Client: Which surface does my nanobody cover on its target, a PadR-family transcriptional regulator from Exiguobacterium?

Target: MPRNDTIELGELTDSMFYILLALTEPRHGYLIMQFVEELTAGRMQIGPASMYTIIKKLVAAGLIHPLDGDGKKKSYLITDAGRDLLRDDVKRRQAIVEDARFILEGEGHV

Starting binder: QVQLVESGGGLVQPGGSLRLSCVDSRSGVDADLMNWYRQAPGKERELVAALFDGIEASYADSVKGRFTISRDNAKNTVYLQMRDLKPEDTAVYYCNLFIVDDDDDDPWGQGTQVTVSS

A model of the two together, with the target as the first chain:
Amino acid sequence: MPRNDTIELGELTDSMFYILLALTEPRHGYLIMQFVEELTAGRMQIGPASMYTIIKKLVAAGLIHPLDGDGKKKSYLITDAGRDLLRDDVKRRQAIVEDARFILEGEGHV
Amino acid sequence: QVQLVESGGGLVQPGGSLRLSCVDSRSGVDADLMNWYRQAPGKERELVAALFDGIEASYADSVKGRFTISRDNAKNTVYLQMRDLKPEDTAVYYCNLFIVDDDDDDPWGQGTQVTVSS
Repeated sequence: MPRNDTIELGELTDSMFYILLALTEPRHGYLIMQFVEELTAGRMQIGPASMYTIIKKLVAAGLIHPLDGDGKKKSYLITDAGRDLLRDDVKRRQAIVEDARFILEGEGHV
Repeated sequence: QVQLVESGGGLVQPGGSLRLSCVDSRSGVDADLMNWYRQAPGKERELVAALFDGIEASYADSVKGRFTISRDNAKNTVYLQMRDLKPEDTAVYYCNLFIVDDDDDDPWGQGTQVTVSS
């Protein structure tokens, strides 16, 4: 159960991260997939089955919840807990990038 | 216990048509995602078509414009209409459903063989 372990440790996989970003506004599954592809200019393409597996895990973890939508399509929206986790993960990623920049940019200094 | 049964496969000439059916024994179940996959000999299973919320469809590039995924009004049967069939479409075809509120994953069915040969 490797991906559930990541959520339990308070870390997001890249796919979970982008799905949570997409769900800062209400979206149904087709639009989530489309949003992530457009946001990343094709760098991240999440397959439908993988996306719904992640949605299932995020719902179970209380990080997103389903909405009624238009009655035919099930939309999802991030919870307050999901927003907090997303913000914390942004800080974690920023720190990782800054550590790498410190080393890599230091290589270019005399 | 949930069982998915695929049918409608067979031997067909290039350019021919087939309609596959996938019956879900859970009459009235409204799956969040309905998929068709295929697996050719010696290859990995690949996604062919997906139906989101029973409404929005997406397709693999190799079948776009030739295949259509749909479901019936009772929401217990998923179809894959295949037109302009090519030898490279030869595979065992499987359906699969995802239900977000269901804790259990559905097992794969036995699939239905499609053979496109002249």

Consultant: It covers a helical patch around target Y30, P48 and Y52, bordered by lysines K56, K72, K73 and K74. All structures and outcomes here are computed, not measured. Numbering runs sequentially along each chain, without an antibody scheme.

Client: For the opening round, sum up the predicted binding consequence of D32L+D102Q+D103W.

Consultant: Decline, a large one. Binder D32 loses the charge that pairs with target K74, while D102 and D103 lose theirs near target K56. Removing acids beside lysines may be the cause, but the variant cannot be placed reliably. The starting design remains the parent, the one each round builds on.

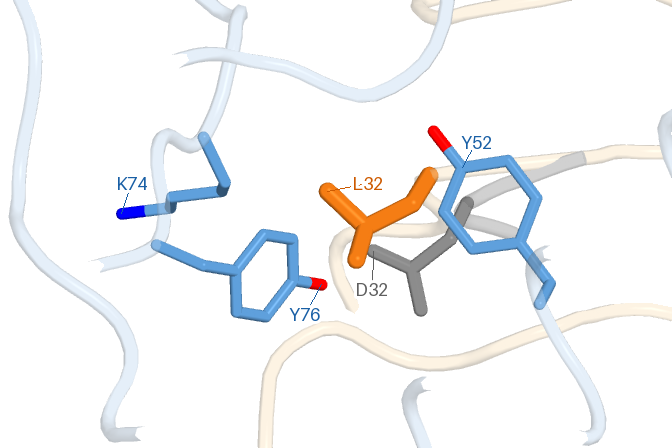
D32L beside target Y52, K74 and Y76, with the old side chain gray, the new orange and target residues blue. Dashes in these pictures mark polar contacts in a single prediction; the text goes by what most predictions agree on, which may be fewer bonds.

Client: Should I expect F98L+I99T+V100P to boost binding?

Consultant: No, expect a steep decline. In the parent, F98 and V100 both rest against target Y52, and V100 also meets target I55 and K56. Proline may distort CDR3, though there is no trustworthy pose to check.

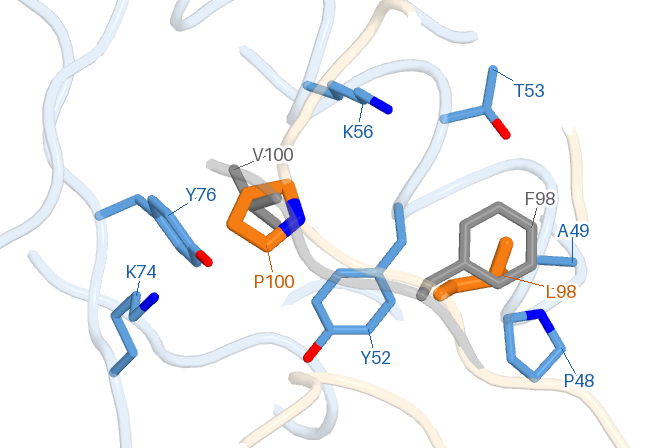
V100P and F98L laid onto the parent's pose, near target Y52 and K56.

Client: What does L33G+F52L do to affinity?

Consultant: It sharply reduces predicted affinity. Binder L33 and F52 both cover target P48 and Y52, with F52 also reaching target Y30 and M33. The variant's placement is uncertain, but shrinking both probably leaves this hydrophobic patch underfilled.

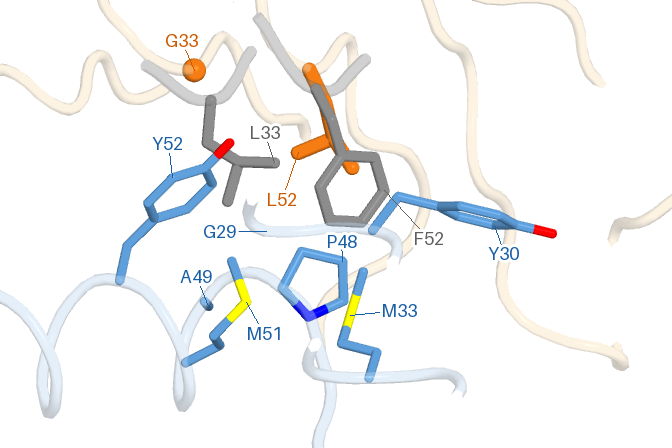
F52L and L33G by target Y30, M33, P48 and Y52.

Client: After F52M+S58D+F98I, does the binder attach better?

Consultant: Yes, it is predicted to attach better, and becomes the parent. Binder M52 keeps most of the phenylalanine's contacts, D58 settles against target P48, and I98 stays on target Y52. Binder I99 and D104 gain backbone hydrogen bonds to target K56, while V100 trades target Y52 for V59. CDR3 may be better seated, but no single change can take the credit.

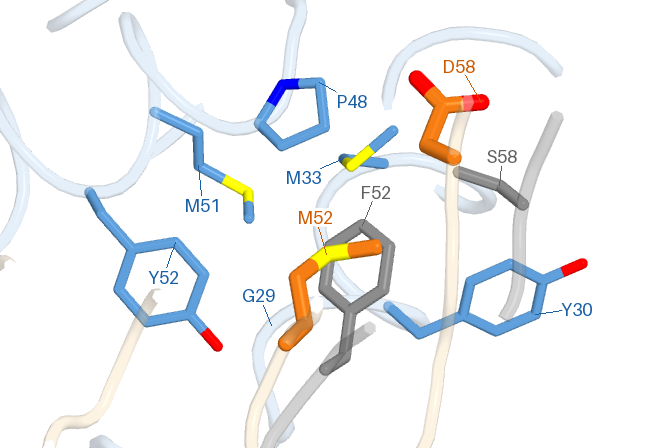
F52M and S58D by target Y30, M33, P48 and Y52.

Client: What's D53Q+I98D likely to do to binding?

Consultant: Likely diminish it greatly. Binder Q53 loses the contact with target K73. The pose shifts, and D98 leaves target Y52 to hydrogen-bond with target H28 and the G29 and Y30 backbone. A charged group seems a poor substitute for hydrocarbon against that tyrosine.

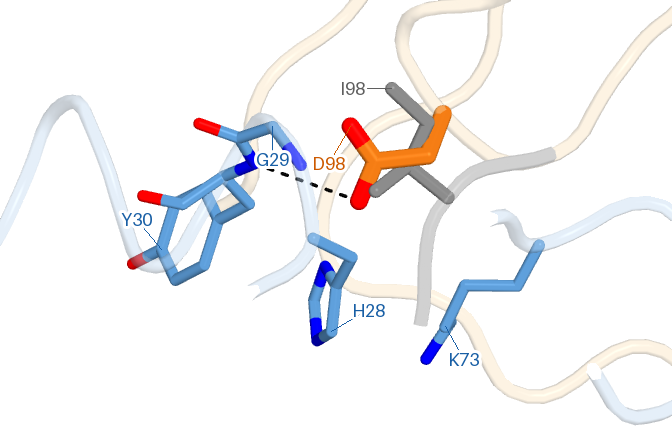
I98D near target H28, G29 and Y30, with the old binder laid onto the new pose.

Client: With L33Y+D101Y, would the complex be more or less stable?

Consultant: Far less stable, by prediction. Binder Y33 keeps leucine's partners, but Y101 replaces a salt bridge to target K74 with packing against P66 and K74. Binder A50 and D58 also come off target P48, perhaps displaced by the bulkier Y33.

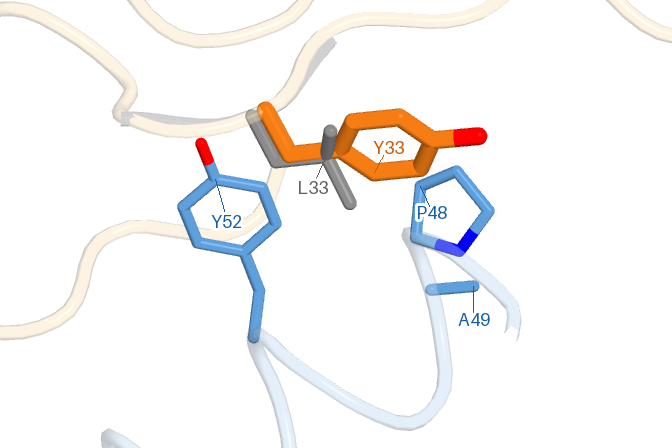
L33Y against target P48, A49 and Y52.

Client: What is the predicted effect of V100M+D102Q+D104W?

Consultant: Decline. Binder M100 swaps target V59 for K56. Q102 keeps its backbone bond to that lysine, but W104 loses its own, and binder D106 loses a salt bridge there. A looser hold on target K56 may be responsible.

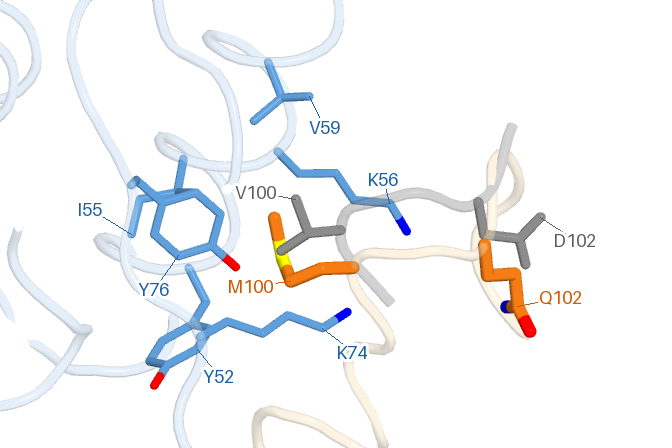
V100M and D102Q near target I55, K56, V59 and Y76.

Client: Should I expect a boost from I99Y+D104E?

Consultant: No, expect about the same binding. Binder Y99 gives up the backbone bond to target K56, while E104 keeps both its bond and its charge. The bond from 99 appears dispensable here. The parent stays.

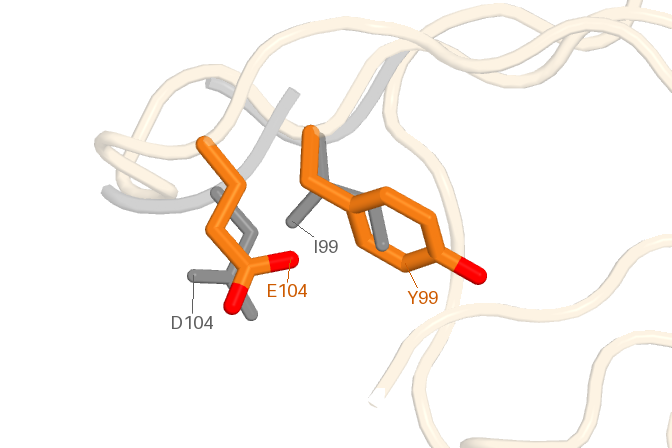
D104E and I99Y, with no target residue close enough to draw.

Client: How does N35S+I55M+I99T affect affinity?

Consultant: It reduces modelled affinity. Binder S35 loses a faint touch on target A49, and M55 holds target K73 but releases K72. T99 keeps the backbone bond to target K56, so lost packing is the likelier cost.

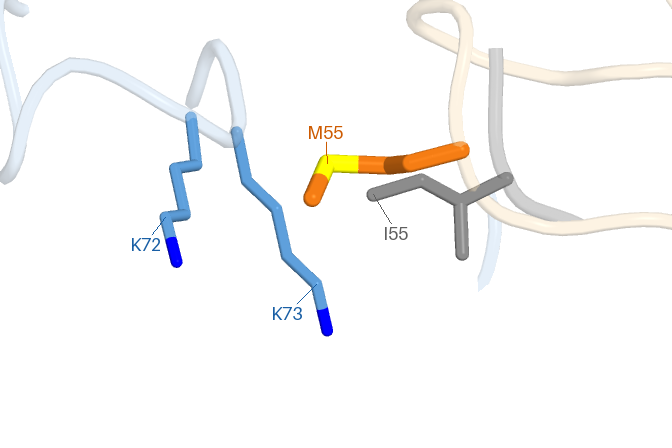
I55M beside target K72 and K73.

Client: Does the binder attach better after I55K+E56M?

Consultant: No, it is expected to attach less well. Binder K55 leaves target K72 and K73, plausibly repelled. M56 still meets target Y30 but cannot form the salt bridge to K73, and binder M52 slips off that tyrosine.

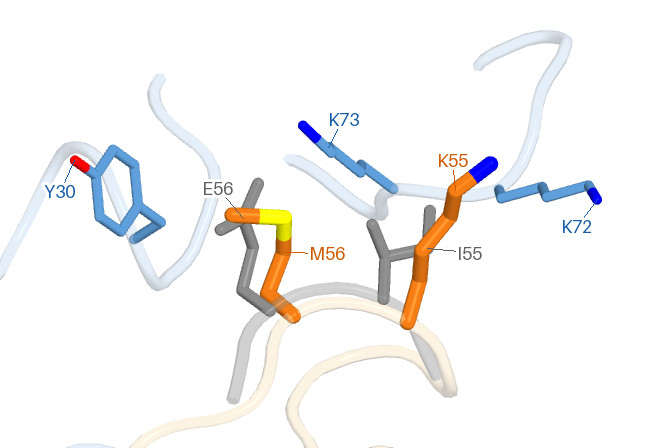
E56M and I55K near target Y30, K72 and K73.

Client: What's D58N+I99H+V100A likely to do?

Consultant: Likely diminish binding severely, with no dependable pose emerging. In the parent, D58 lies against target P48, I99 bonds to target K56, and V100 nestles among target I55, V59 and Y76. Alanine may be too small there, though the other changes could contribute.

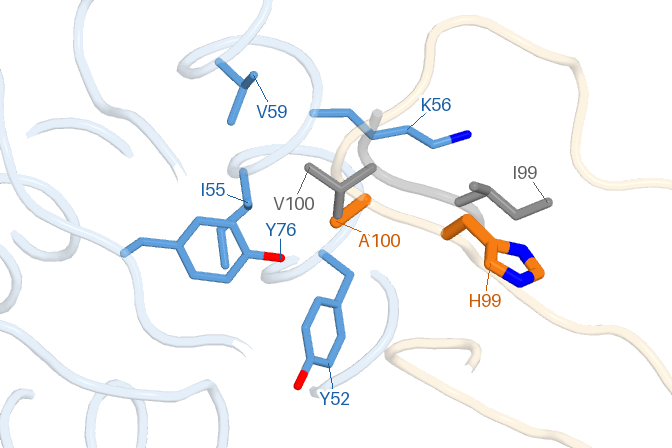
V100A and I99H near target I55, K56, V59 and Y76.

Client: If E56D+D101R went in, would the complex be more or less stable?

Consultant: More stable in the prediction, making this the new parent. The shorter binder D56 retains target Y30 and the K73 salt bridge. R101 turns an attraction to target K74 into a like-charge encounter, which hardly explains a gain. Compensation may come from binder D53 bonding to the target K74 backbone and V100 regaining target Y52.

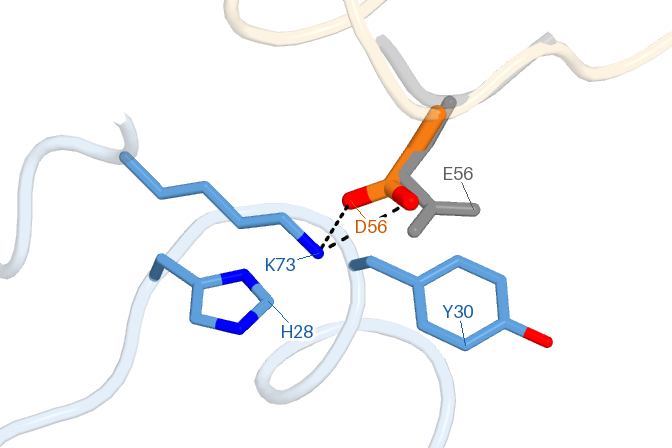
E56D beside target H28, Y30 and K73.

Client: Give me a verdict on the computed effect of D58R+D104N.

Consultant: Decline. Binder R58 only grazes target P48, while N104 keeps the backbone bond to target K56. New hydrogen bonds form to target Y52 and Y76, but the contacts just gained by binder D53 and V100 vanish, and M52 leaves target Y30. Losing acids may also hurt on this lysine-rich surface.

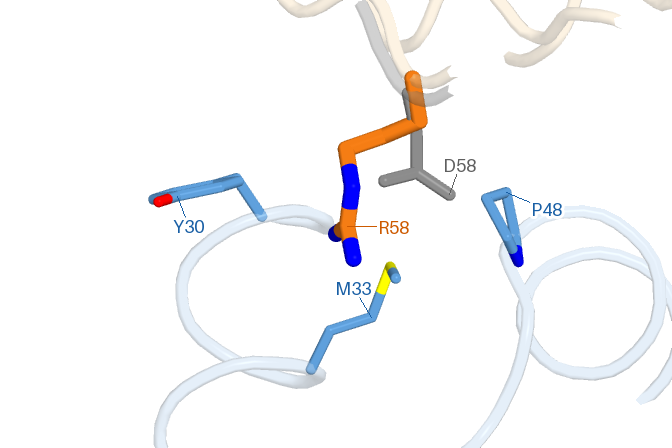
D58R near target Y30, M33 and P48.

Client: Should D56E+D102F boost binding?

Consultant: No, expect a large decline. Both positions keep their contacts, although binder D53 switches its hydrogen bond from target K74 to Y52, and V100 leaves that tyrosine. These shifts do not readily explain so big a drop.

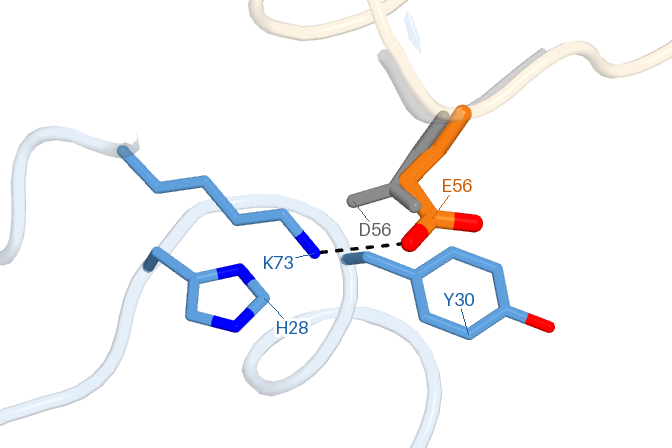
D56E beside target H28, Y30 and K73.

Client: What does D53Y+I98V+D102E do to affinity?

Consultant: It greatly reduces predicted affinity. Binder Y53 adds hydrogen bonds to target G29 and Y52, yet V98 moves from target Y52 to K56, and E102 loses its backbone bond to that lysine. Binder I55 and D56 also lose target K72 and Y30, respectively. The added bonds apparently cannot repay the disruption.

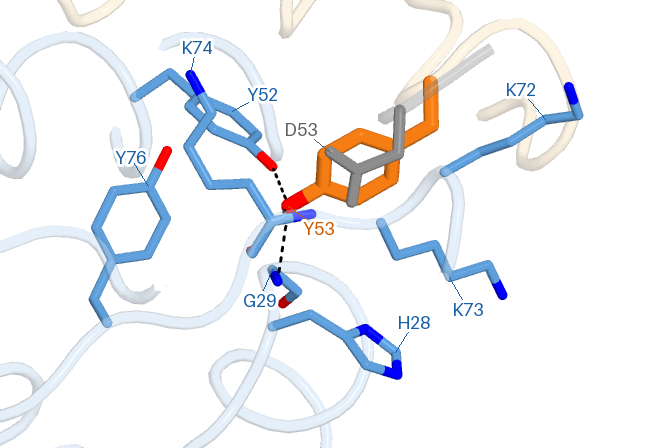
D53Y among target G29, Y52, K73 and K74.

Client: With D53P+I98N, does it attach better than before?

Consultant: No, far less well by prediction, and its position is unresolved. The parent's D53 engages target K73 and K74, and its I98 leans on target Y52. Proline may strain CDR2, while asparagine puts a polar group at a packing site.

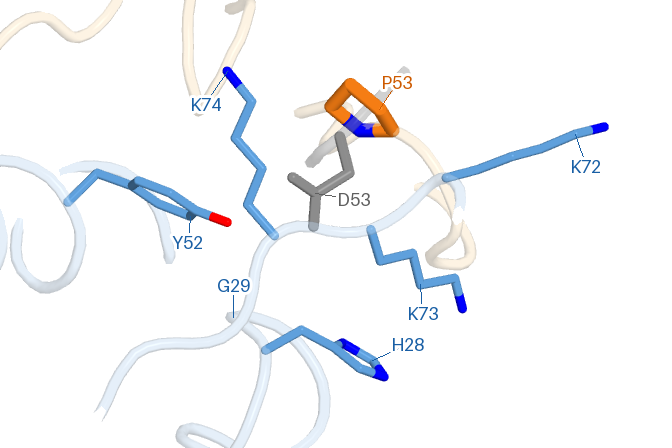
D53P laid onto the parent's pose, near target Y52, K73 and K74.

Client: What's D104T+D106I likely to do to binding?

Consultant: Likely nothing much. Binder T104 loses the backbone bond to target K56, and I106 gives up a marginal contact with it. Neither acid seems essential in this parent, which is kept.

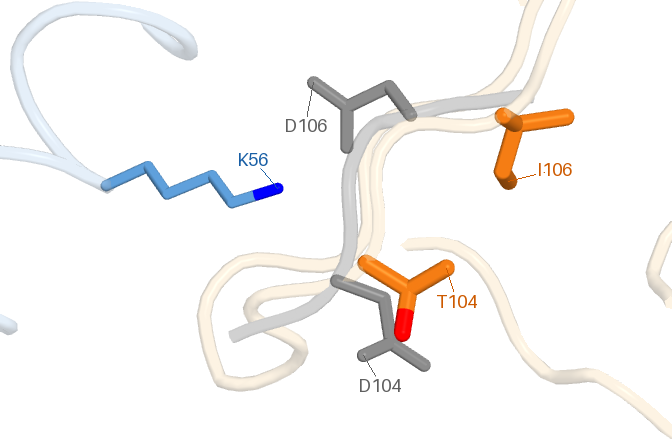
D104T and D106I near target K56.

Client: Would N35M+D105F make the complex more or less stable?

Consultant: More stable, as modelled, so both changes carry forward. Binder M35 rests on target A49, which asparagine only brushes. F105 lies against target T53 and K56, where aspartate has no lasting contact. Both plausibly extend the buried nonpolar surface, though their contributions cannot be separated.

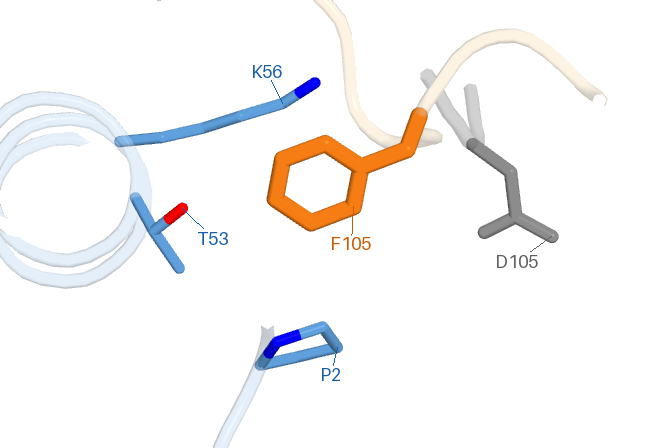
D105F beside target T53 and K56.

Client: Which design is best overall?

Consultant: The one carrying N35M+F52M+E56D+S58D+F98I+D101R+D105F, predicted to bind far better than the start, with a confidently modelled interface. Its R101 remains near target K74, but also contacts target P66 and forms a salt bridge with D68.

Final binder: QVQLVESGGGLVQPGGSLRLSCVDSRSGVDADLMMWYRQAPGKERELVAALMDGIDADYADSVKGRFTISRDNAKNTVYLQMRDLKPEDTAVYYCNLIIVRDDDFDPWGQGTQVTVSS

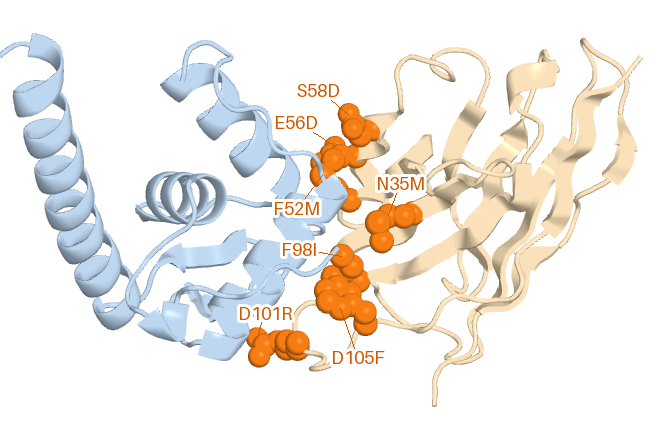
The final complex, with the target pale blue, the binder pale orange and side chains that differ from the start as orange spheres.

Client: What does this target want from a binder?

Consultant: The predictions favor a hydrophobic center: binder L33, A50, M52 and I98 over the target's P48 and Y52 patch, and V100 against target I55, V59 and Y76. Nonpolar side chains at binder 35 and 105 extend that coverage. Around it, they favor acids at binder 32 and 56 for target K74 and K73, D53 and I55 along the same lysine loop, D58 by target P48, and a CDR3 backbone that bonds to target K56.

They disfavor shrinking binder 33 or 100, polar residues at 98, positive charge at 55 or 58, and replacing D53 or D102, while 99, 104 and 106 tolerate some substitutions. Because the changes come in groups, each of these preferences is an inference.